Mutating a nanobody against a putative pre-16S rRNA nuclease

The target is a putative pre-16S rRNA nuclease from unclassified Caldilineaceae: MAGYRGYGQLMTPELKPRLMAVDVGLTKIGIAVNDSLWLGATPLEVLTRTSRKADFAHLCRLLDRYEVASVICGLPVSDHGDGETDRTAYIREWARRWMQAQRHWLEQARPVIFWDERWTTAAAKIAQREAGCRGPEDAVAAALILEAYMRARERSDPRGWGRIDP

Our starting binder is this nanobody, numbered sequentially along its chain: EVKLVESGGGLVQPGGSLRLSCAASGSTVRLYTMGWYRQTPGKQRDLVADINRNGAAAYGDSVKGRFTISRDNTKNTVYLQMNSLKPEDTAVYYCYGDDENFDDYWGQGTQVTVSS

Predicted structure:
């Protein structure tokens, strides 16, 4: 969470990097963003996938439009084995390709951080029941992934399931 | 130049099977994602299945369990095994791939018709 610096040095809140979370499905991608004060995550939209080029170009435009510093990519890890599945492998390769697209189209590519979405899936269902879900389910799920990541990072370095750096 | 050439379409009765093939030919351009889309008149192309270079695949909900995508990277070829076909699977099926420069390549399409 962004905070105020001590008296006498800075009078403005300390700004944090803005984040975007993605919940990648085969036909749809849920998207959420936060703010530079980390006050909360907001469901942004659901992208209906058409092709790698079109999808990646759209996502890259969102990175610039919202001045996103890092992407949080949900990873549906398994409770068994090392947690990796055909679905996690698919999402990891999708993200690797998107990193290449970012390097191709953007002046500054953004890192992609994988985050275990098992806890956020359970939390998303509870939040939808208790708060009255606003917006498409996939975008709400992305917002909850982002909320969980923000809380984990504020307590310590987030321990995720890897990352892809520029 | 990469060219994608589909084969294996045709007319089949409900419950039947077809195997679609798509060969990528041309330069030595490496294809990362290959896959299959389908389109009925008046609608946008829907992703049926795709497969990454490492073999990780995903399927649309309406075909999961009935269709299997696979690829042979040495032949630059992708396959779609379509079992338990239904009339709603009737469509033009398009092969798709992208390369290192994110250029999209589309085949010309092959008709699959499921009808008694």
């Amino acid at each position: 969470m962004a905070g105020y610096r001590g008296y006498g040095q800075l009078m403005t809140p300390e700004l944090k990097p803005r984040l975007m979370a993605v919940d990648v499905g085969l036909t749809k991608i849920g998207i959420a963003v936060n703010d530079s004060l980390w006050l909360g995550a907001t469901p942004l939209e659901v992208l209906t996938r058409t092709s790698r080029k079109a999808d990646f170009a759209h996502l890259c435009r969102l990175l610039d439009r919202y001045e996103v510093a890092s992407v949080i990519c949900g990873l549906p890890v398994s409770d068994h084995g090392d947690g990796e599945t055909d679905r996690t492998a698919y999402i990891r390769e999708w993200a690797r390709r998107w990193m290449q697209a970012q390097r191709h189209w953007l002046e500054q590519a953004r890192p992609v951080i994988f985050w275990d979405e098992r806890w956020t899936t359970a939390a998303a269902k509870i939040a939808q029941r208790e708060a009255g879900c606003r917006g498409p389910e996939d975008a709400v799920a992305a917002a909850l992934i982002l909320e969980a990541y923000m809380r984990a990072r504020e307590r310590s370095d987030p321990r995720g399931w890897g990352r892809i750096d520029p | 130049e990469v060219k994608l050439v589909e084969s294996g379409g045709g007319l089949v009765q409900p419950g039947g099977s077809l195997r679609l093939s798509c060969a990528a030919s041309g330069s030595t351009v490496r294809l990362y994602t290959m896959g299959w889309y389908r389109q009925t008149p008046g609608k946008q192309r829907d992703l049926v299945a795709d497969i990454n270079r490492n073999g990780a695949a995903a399927y649309g909900d309406s075909v999961k369990g009935r269709f299997t995508i696979s690829r042979d990277n040495t032949k630059n070829t992708v396959y779609l095994q379509m079992n338990s076909l239904k009339p709603e699977d009737t469509a033009v099926y398009y092969c798709y791939g992208d390369d290192e420069n994110f250029d999209d390549y589309w085949g010309q399409g092959t008709q699959v018709t499921v009808s008694s």

All structures and binding effects here are computed predictions, not experimental measurements.

1. We begin with the binder mutant F102->V/D104->Y, and predicted binding is greatly reduced. In the starting design, our baseline, CDR3 residue F102 nestles among target F56, R97, Q100, A101, H104 and W105, while binder D104 hydrogen-bonds to target S51. The mutant cannot be placed reliably. Valine is probably too small for that aromatic patch, though either mutation could be responsible.

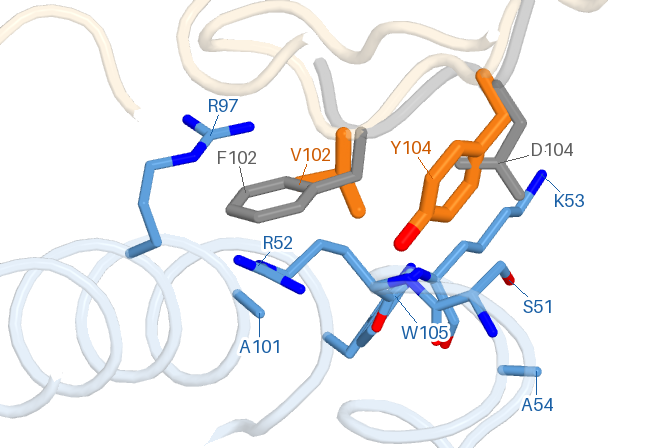
F102->V/D104->Y overlaid on the baseline pose, with old side chains gray, new ones orange, and target residues, including S51, R97 and W105, blue. Only one of the repeated predictions is pictured each time, with dashes for its possible hydrogen bonds; a bond that most other predictions lack is treated as absent in the text.

2. Y32->P/Y96->R/D104->G is predicted to destabilize the complex severely. Binder Y32, in CDR1, lies against target R97 and hydrogen-bonds to target Q100; in CDR3, Y96 and D104 hold target S51 and the R52 backbone. No dependable binding mode emerges, and we cannot separate the mutations' effects.

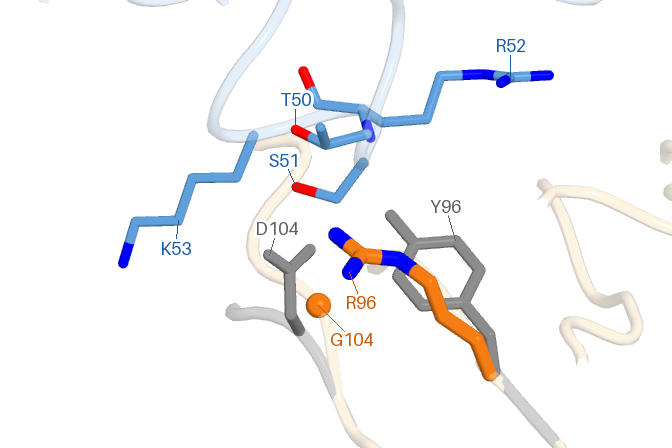
Y96->R/D104->G overlaid on the baseline pose beside target T50, S51, R52 and K53.

3. With D98->E, predicted binding is sharply reduced. This CDR3 aspartate rests against target R52 and forms a salt bridge with target R97. Glutamate keeps the charge, yet the mutant has no convincing pose, suggesting that one extra methylene spoils the fit between the arginines.

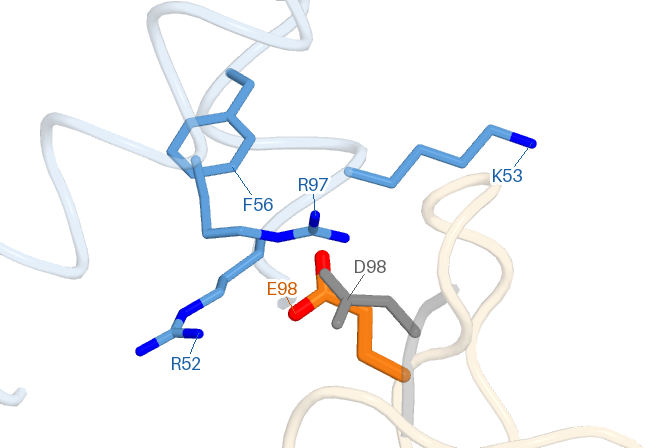
D98->E with target R52, K53, F56 and R97.

4. Next comes D50->I/N101->H, where predicted binding is greatly reduced. Binder D50, in CDR2, pairs with the charge of target R52 and both touches and hydrogen-bonds to target Y90, whereas N101, in CDR3, only grazes target H104. The mutant's placement is uncertain, and the lost carboxylate is the likelier cause.

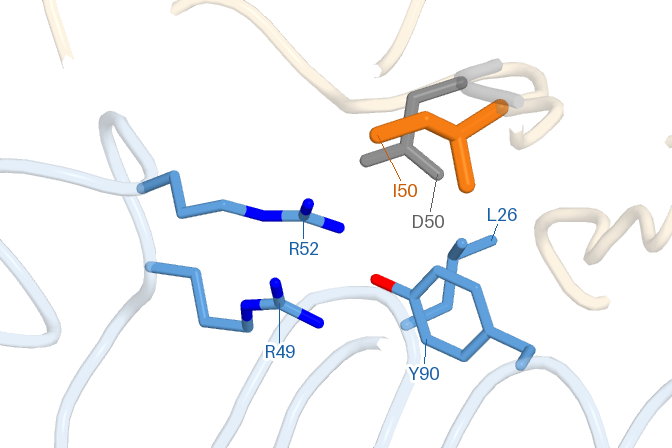
D50->I with target L26, R49, R52 and Y90.

5. Y96->F/N101->Y is predicted to destabilize the complex strongly. Binder Y96 leans on target S51 and hydrogen-bonds to the target's R52 backbone. Phenylalanine lacks its hydroxyl, while tyrosine at 101 adds bulk near target H104. Without a trustworthy structure, we cannot say which matters.

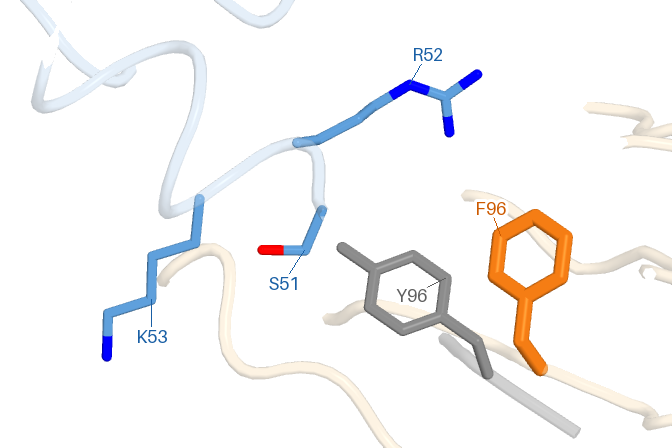
Y96->F beside target S51, R52 and K53.

6. For A57->L, in CDR2, predicted binding is reduced. Both side chains merely brush target Y90. Nearby, binder A56 loses its packing against that tyrosine, and binder N52 trades packing on target E93 for a hydrogen bond. Leucine may therefore act indirectly, by shifting the loop.

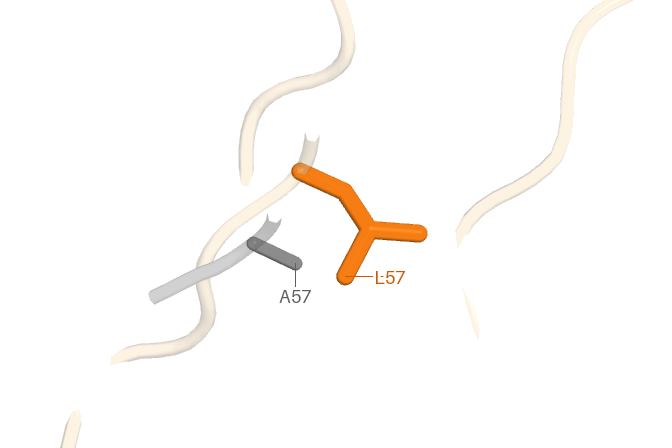
A57->L, with no target residue near enough to draw.

7. T33->K leaves predicted binding greatly reduced. This CDR1 threonine sits just within reach of target R52, and the mutant finds no reliable pose. A long, positive side chain plausibly crowds and repels the arginine.

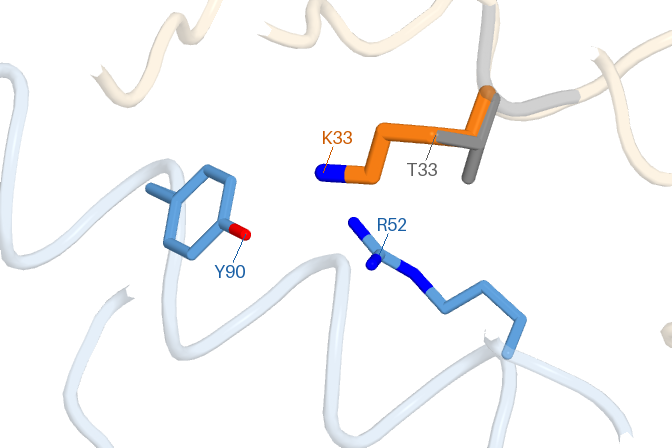
T33->K overlaid on the baseline pose near target R52 and Y90.

8. Now take D50->G, which is predicted to destabilize the complex severely. Glycine offers no side chain to target R52 or Y90, and no credible arrangement results. Because this mutation stands alone, it shows directly that the modelled interface depends on the aspartate.

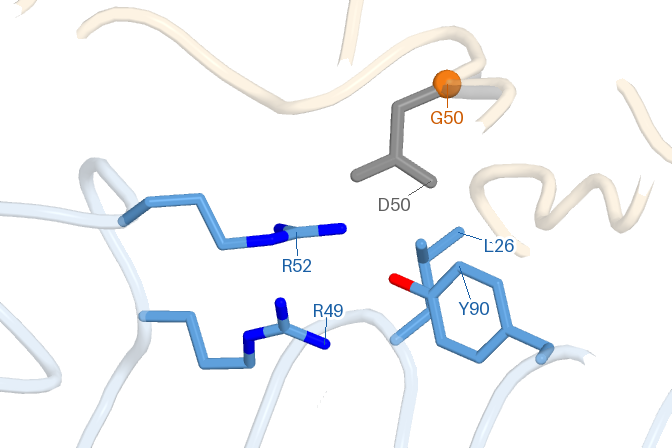
D50->G overlaid on the baseline pose with target L26, R49, R52 and Y90.

9. In D50->L/D98->Y/D99->Y, predicted binding is again greatly reduced. Binder D50 and D98 supply the salt bridges to target R52 and R97, and binder D99 reaches the latter through a backbone hydrogen bond. The mutant's pose is unresolved; bulky, uncharged replacements presumably suit these arginines poorly.

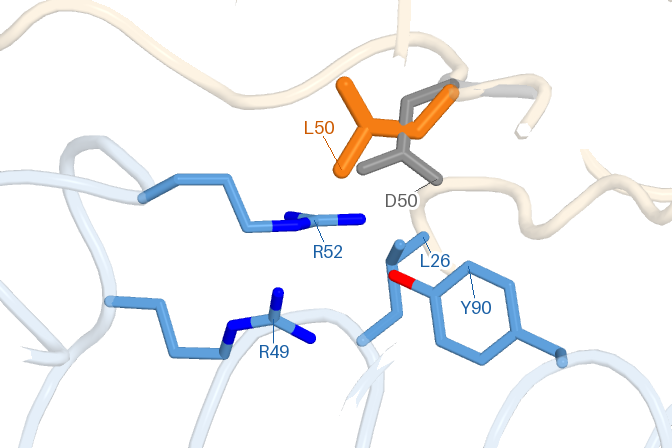
D50->L overlaid on the baseline pose with target L26, R49, R52 and Y90.

10. With Y96->R/E100->D, predicted binding is essentially unchanged, and we keep the baseline. Arginine gives up the tyrosine's contacts and puts a like charge near target R52, while either acid at binder position 100 only skims target R97. The contacts don't explain this tolerance, but it cautions against blaming position 96 alone for mutants 2 and 5.

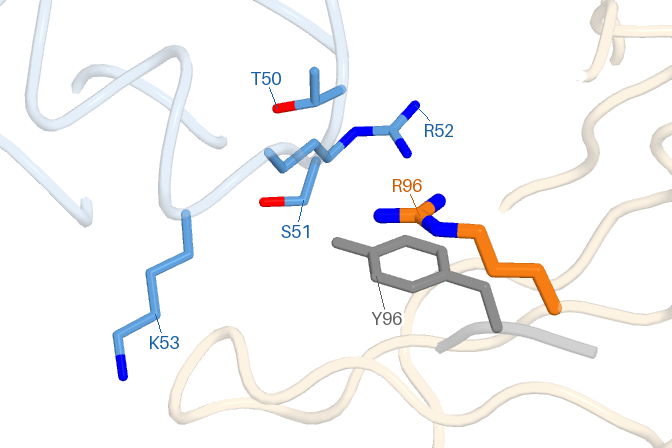
Y96->R beside target T50, S51, R52 and K53.

11. D50->Q/D104->T is predicted to destabilize the complex greatly. Both replacements can hydrogen-bond, but neither is charged, and the binder cannot be positioned with confidence. Losing the salt bridge to target R52 is a likely reason, although disturbing the bond to target S51 may contribute.

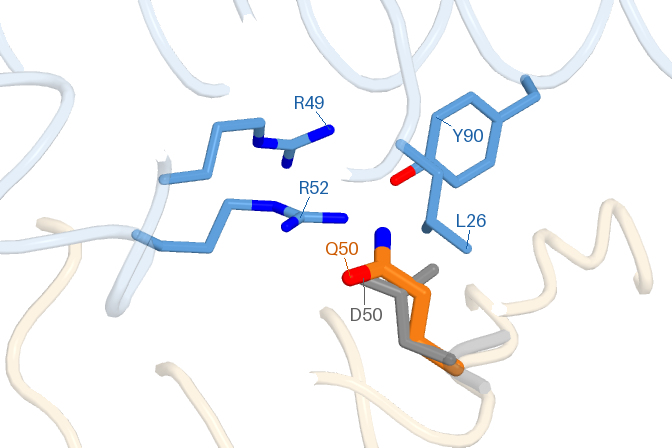
D50->Q overlaid on the baseline pose with target L26, R49, R52 and Y90.

12. For D99->S, in CDR3, predicted binding is improved, and this mutant becomes the baseline. The hydrogen bond to target R97 runs through the backbone, so it survives the swap. No new contact appears, and binder A56 stops packing against target Y90, so the contacts leave the gain unexplained.

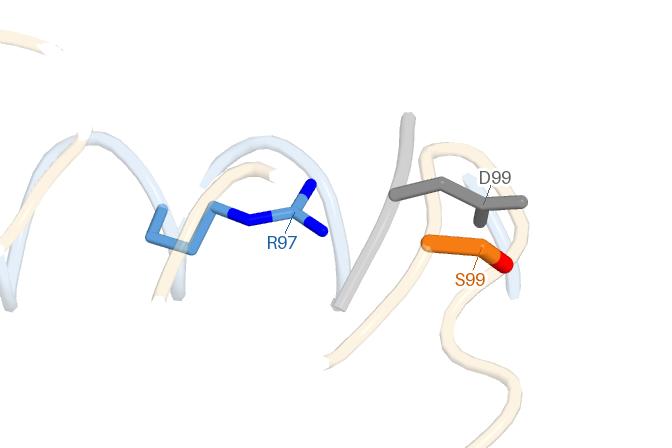
D99->S beside target R97.

13. Against that baseline, A58->L/Y96->Q/N101->L is predicted to destabilize the complex. In CDR2, leucine 58 extends alanine's contact with target Y90 to L26 and R87, but glutamine 96 scarcely reaches target R52, and leucine 101 makes no lasting contact. Binder T33 gains a hydrogen bond to target R97, and binder R53 gains a salt bridge to target E93 while approaching the like charge of target R96. Meanwhile, binder Y32 and F102 lose packing against target R97 and H104, respectively, and framework Y37 loses its bond to the target's T50 backbone. The losses apparently outweigh the gains.

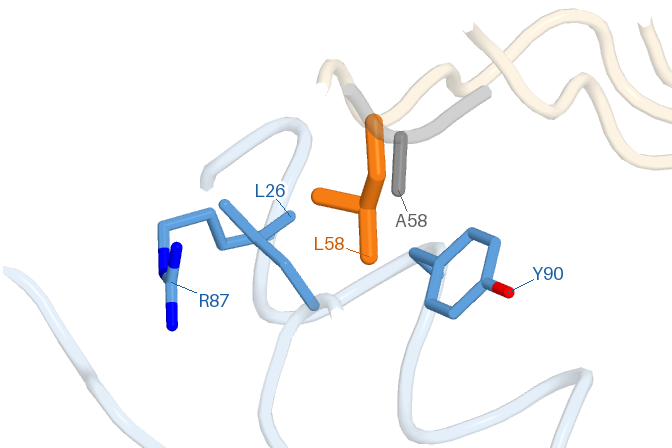
A58->L with target L26, R87 and Y90.

14. N52->F/A57->T, both in CDR2, is predicted to stabilize the complex, and we carry both forward. Where asparagine packed only against target E93, phenylalanine also meets target Y90 and W94. Threonine 57 lightly touches target D86 and Y90, and binder E100 gains a backbone hydrogen bond to target R97. Aromatic packing is an attractive explanation, but neither mutation is tested alone.

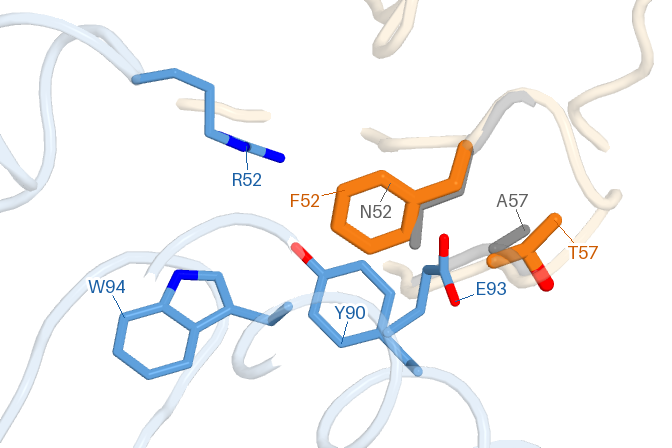
N52->F/A57->T with target R52, Y90, E93 and W94.

15. With D104->Y alone, predicted binding is greatly reduced. Tyrosine lies against target R52 and K53 but forfeits the hydrogen bond to target S51. Binder Y37 loses its bond to the target's T50 backbone, and binder Y96 and D98 lose packing against target S51 and R52, respectively. A small acid seems to seat this basic stretch better than a bulky ring. We also learn that mutant 1 cannot be pinned on F102->V.

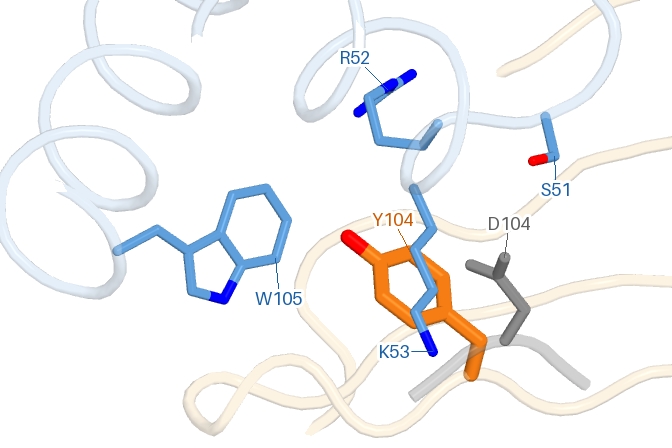
D104->Y with target S51, R52, K53 and W105.

16. D50->E/Y96->L/N101->L is predicted to destabilize the complex severely. Binder positions 50 and 96 both engage target R52 in the baseline, and the mutant yields no reliable pose. Glutamate may be too long, as at position 98, though the accompanying leucines cloud that inference.

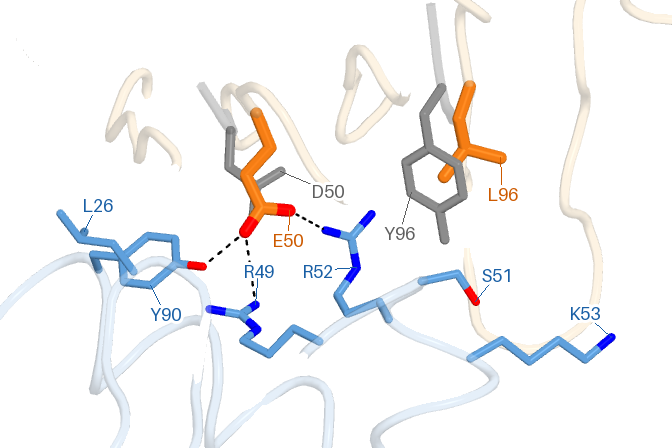
D50->E/Y96->L with target L26, R49, S51, R52, K53 and Y90.

17. For T33->S/A58->G/N101->D, predicted binding is improved, and all three join the baseline. Serine hydrogen-bonds to target R52, which threonine only pressed against. Glycine trades packing on target Y90 for glancing contact with it and target L26, while aspartate 101 stays at the fringe of target H104. The new bond may help, but its share is unknown.

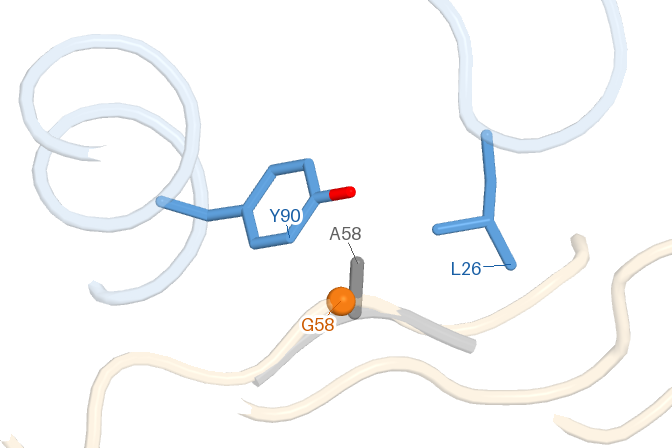
A58->G near target L26 and Y90.

18. N54->S, in CDR2, leaves predicted binding about unchanged, so the baseline stays. Asparagine rests on target E93 and hydrogen-bonds to it, whereas serine hardly reaches it. That contact appears to contribute little.

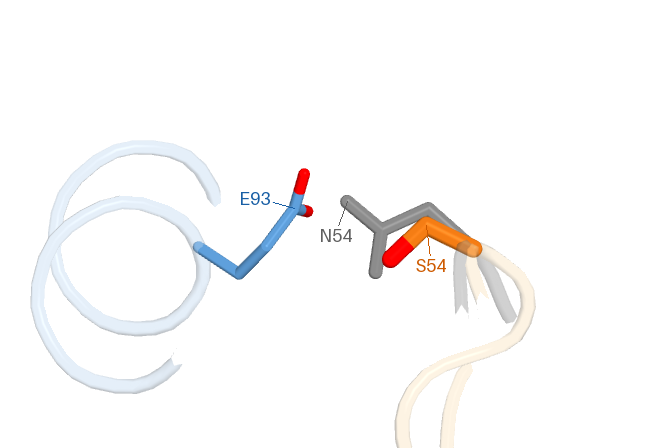
N54->S beside target E93.

The best design is mutant 17, which carries T33->S/N52->F/A57->T/A58->G/D99->S/N101->D and has greatly improved predicted binding over the start.

Its sequence is: EVKLVESGGGLVQPGGSLRLSCAASGSTVRLYSMGWYRQTPGKQRDLVADIFRNGATGYGDSVKGRFTISRDNTKNTVYLQMNSLKPEDTAVYYCYGDSEDFDDYWGQGTQVTVSS

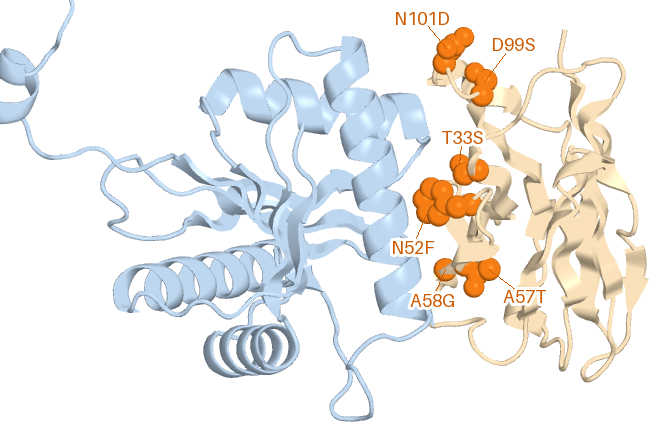
The final complex, with the target pale blue, the binder pale orange, and side chains that differ from the start as orange spheres.

So what does this target want? The predictions favor short acids facing its arginines: binder D50 against target R49, R52 and Y90, and binder D98 between target R52 and R97. They also favor binder D104 bonded to target S51, with framework Y37 holding target T50 nearby.

Along the target's helices, the favored design uses aromatic rings: binder F52 against target Y90, E93, W94 and R97, and binder F102 in the patch around target F56 and W105. A small hydroxyl side chain at binder position 33 appears to suit target R52. Support for these three choices comes from contacts and combined mutations. At binder position 99, which bonds through its backbone, serine is preferred to aspartate, while positions 54 and 96 show some latitude.

The predictions argue against removing the binder's acid at 50, lengthening the one at 98, placing lysine at 33, or putting leucine at 57 or tyrosine at 104. Extra packing is expected to pay off only when the polar network around target T50, S51, R52 and R97 stays intact.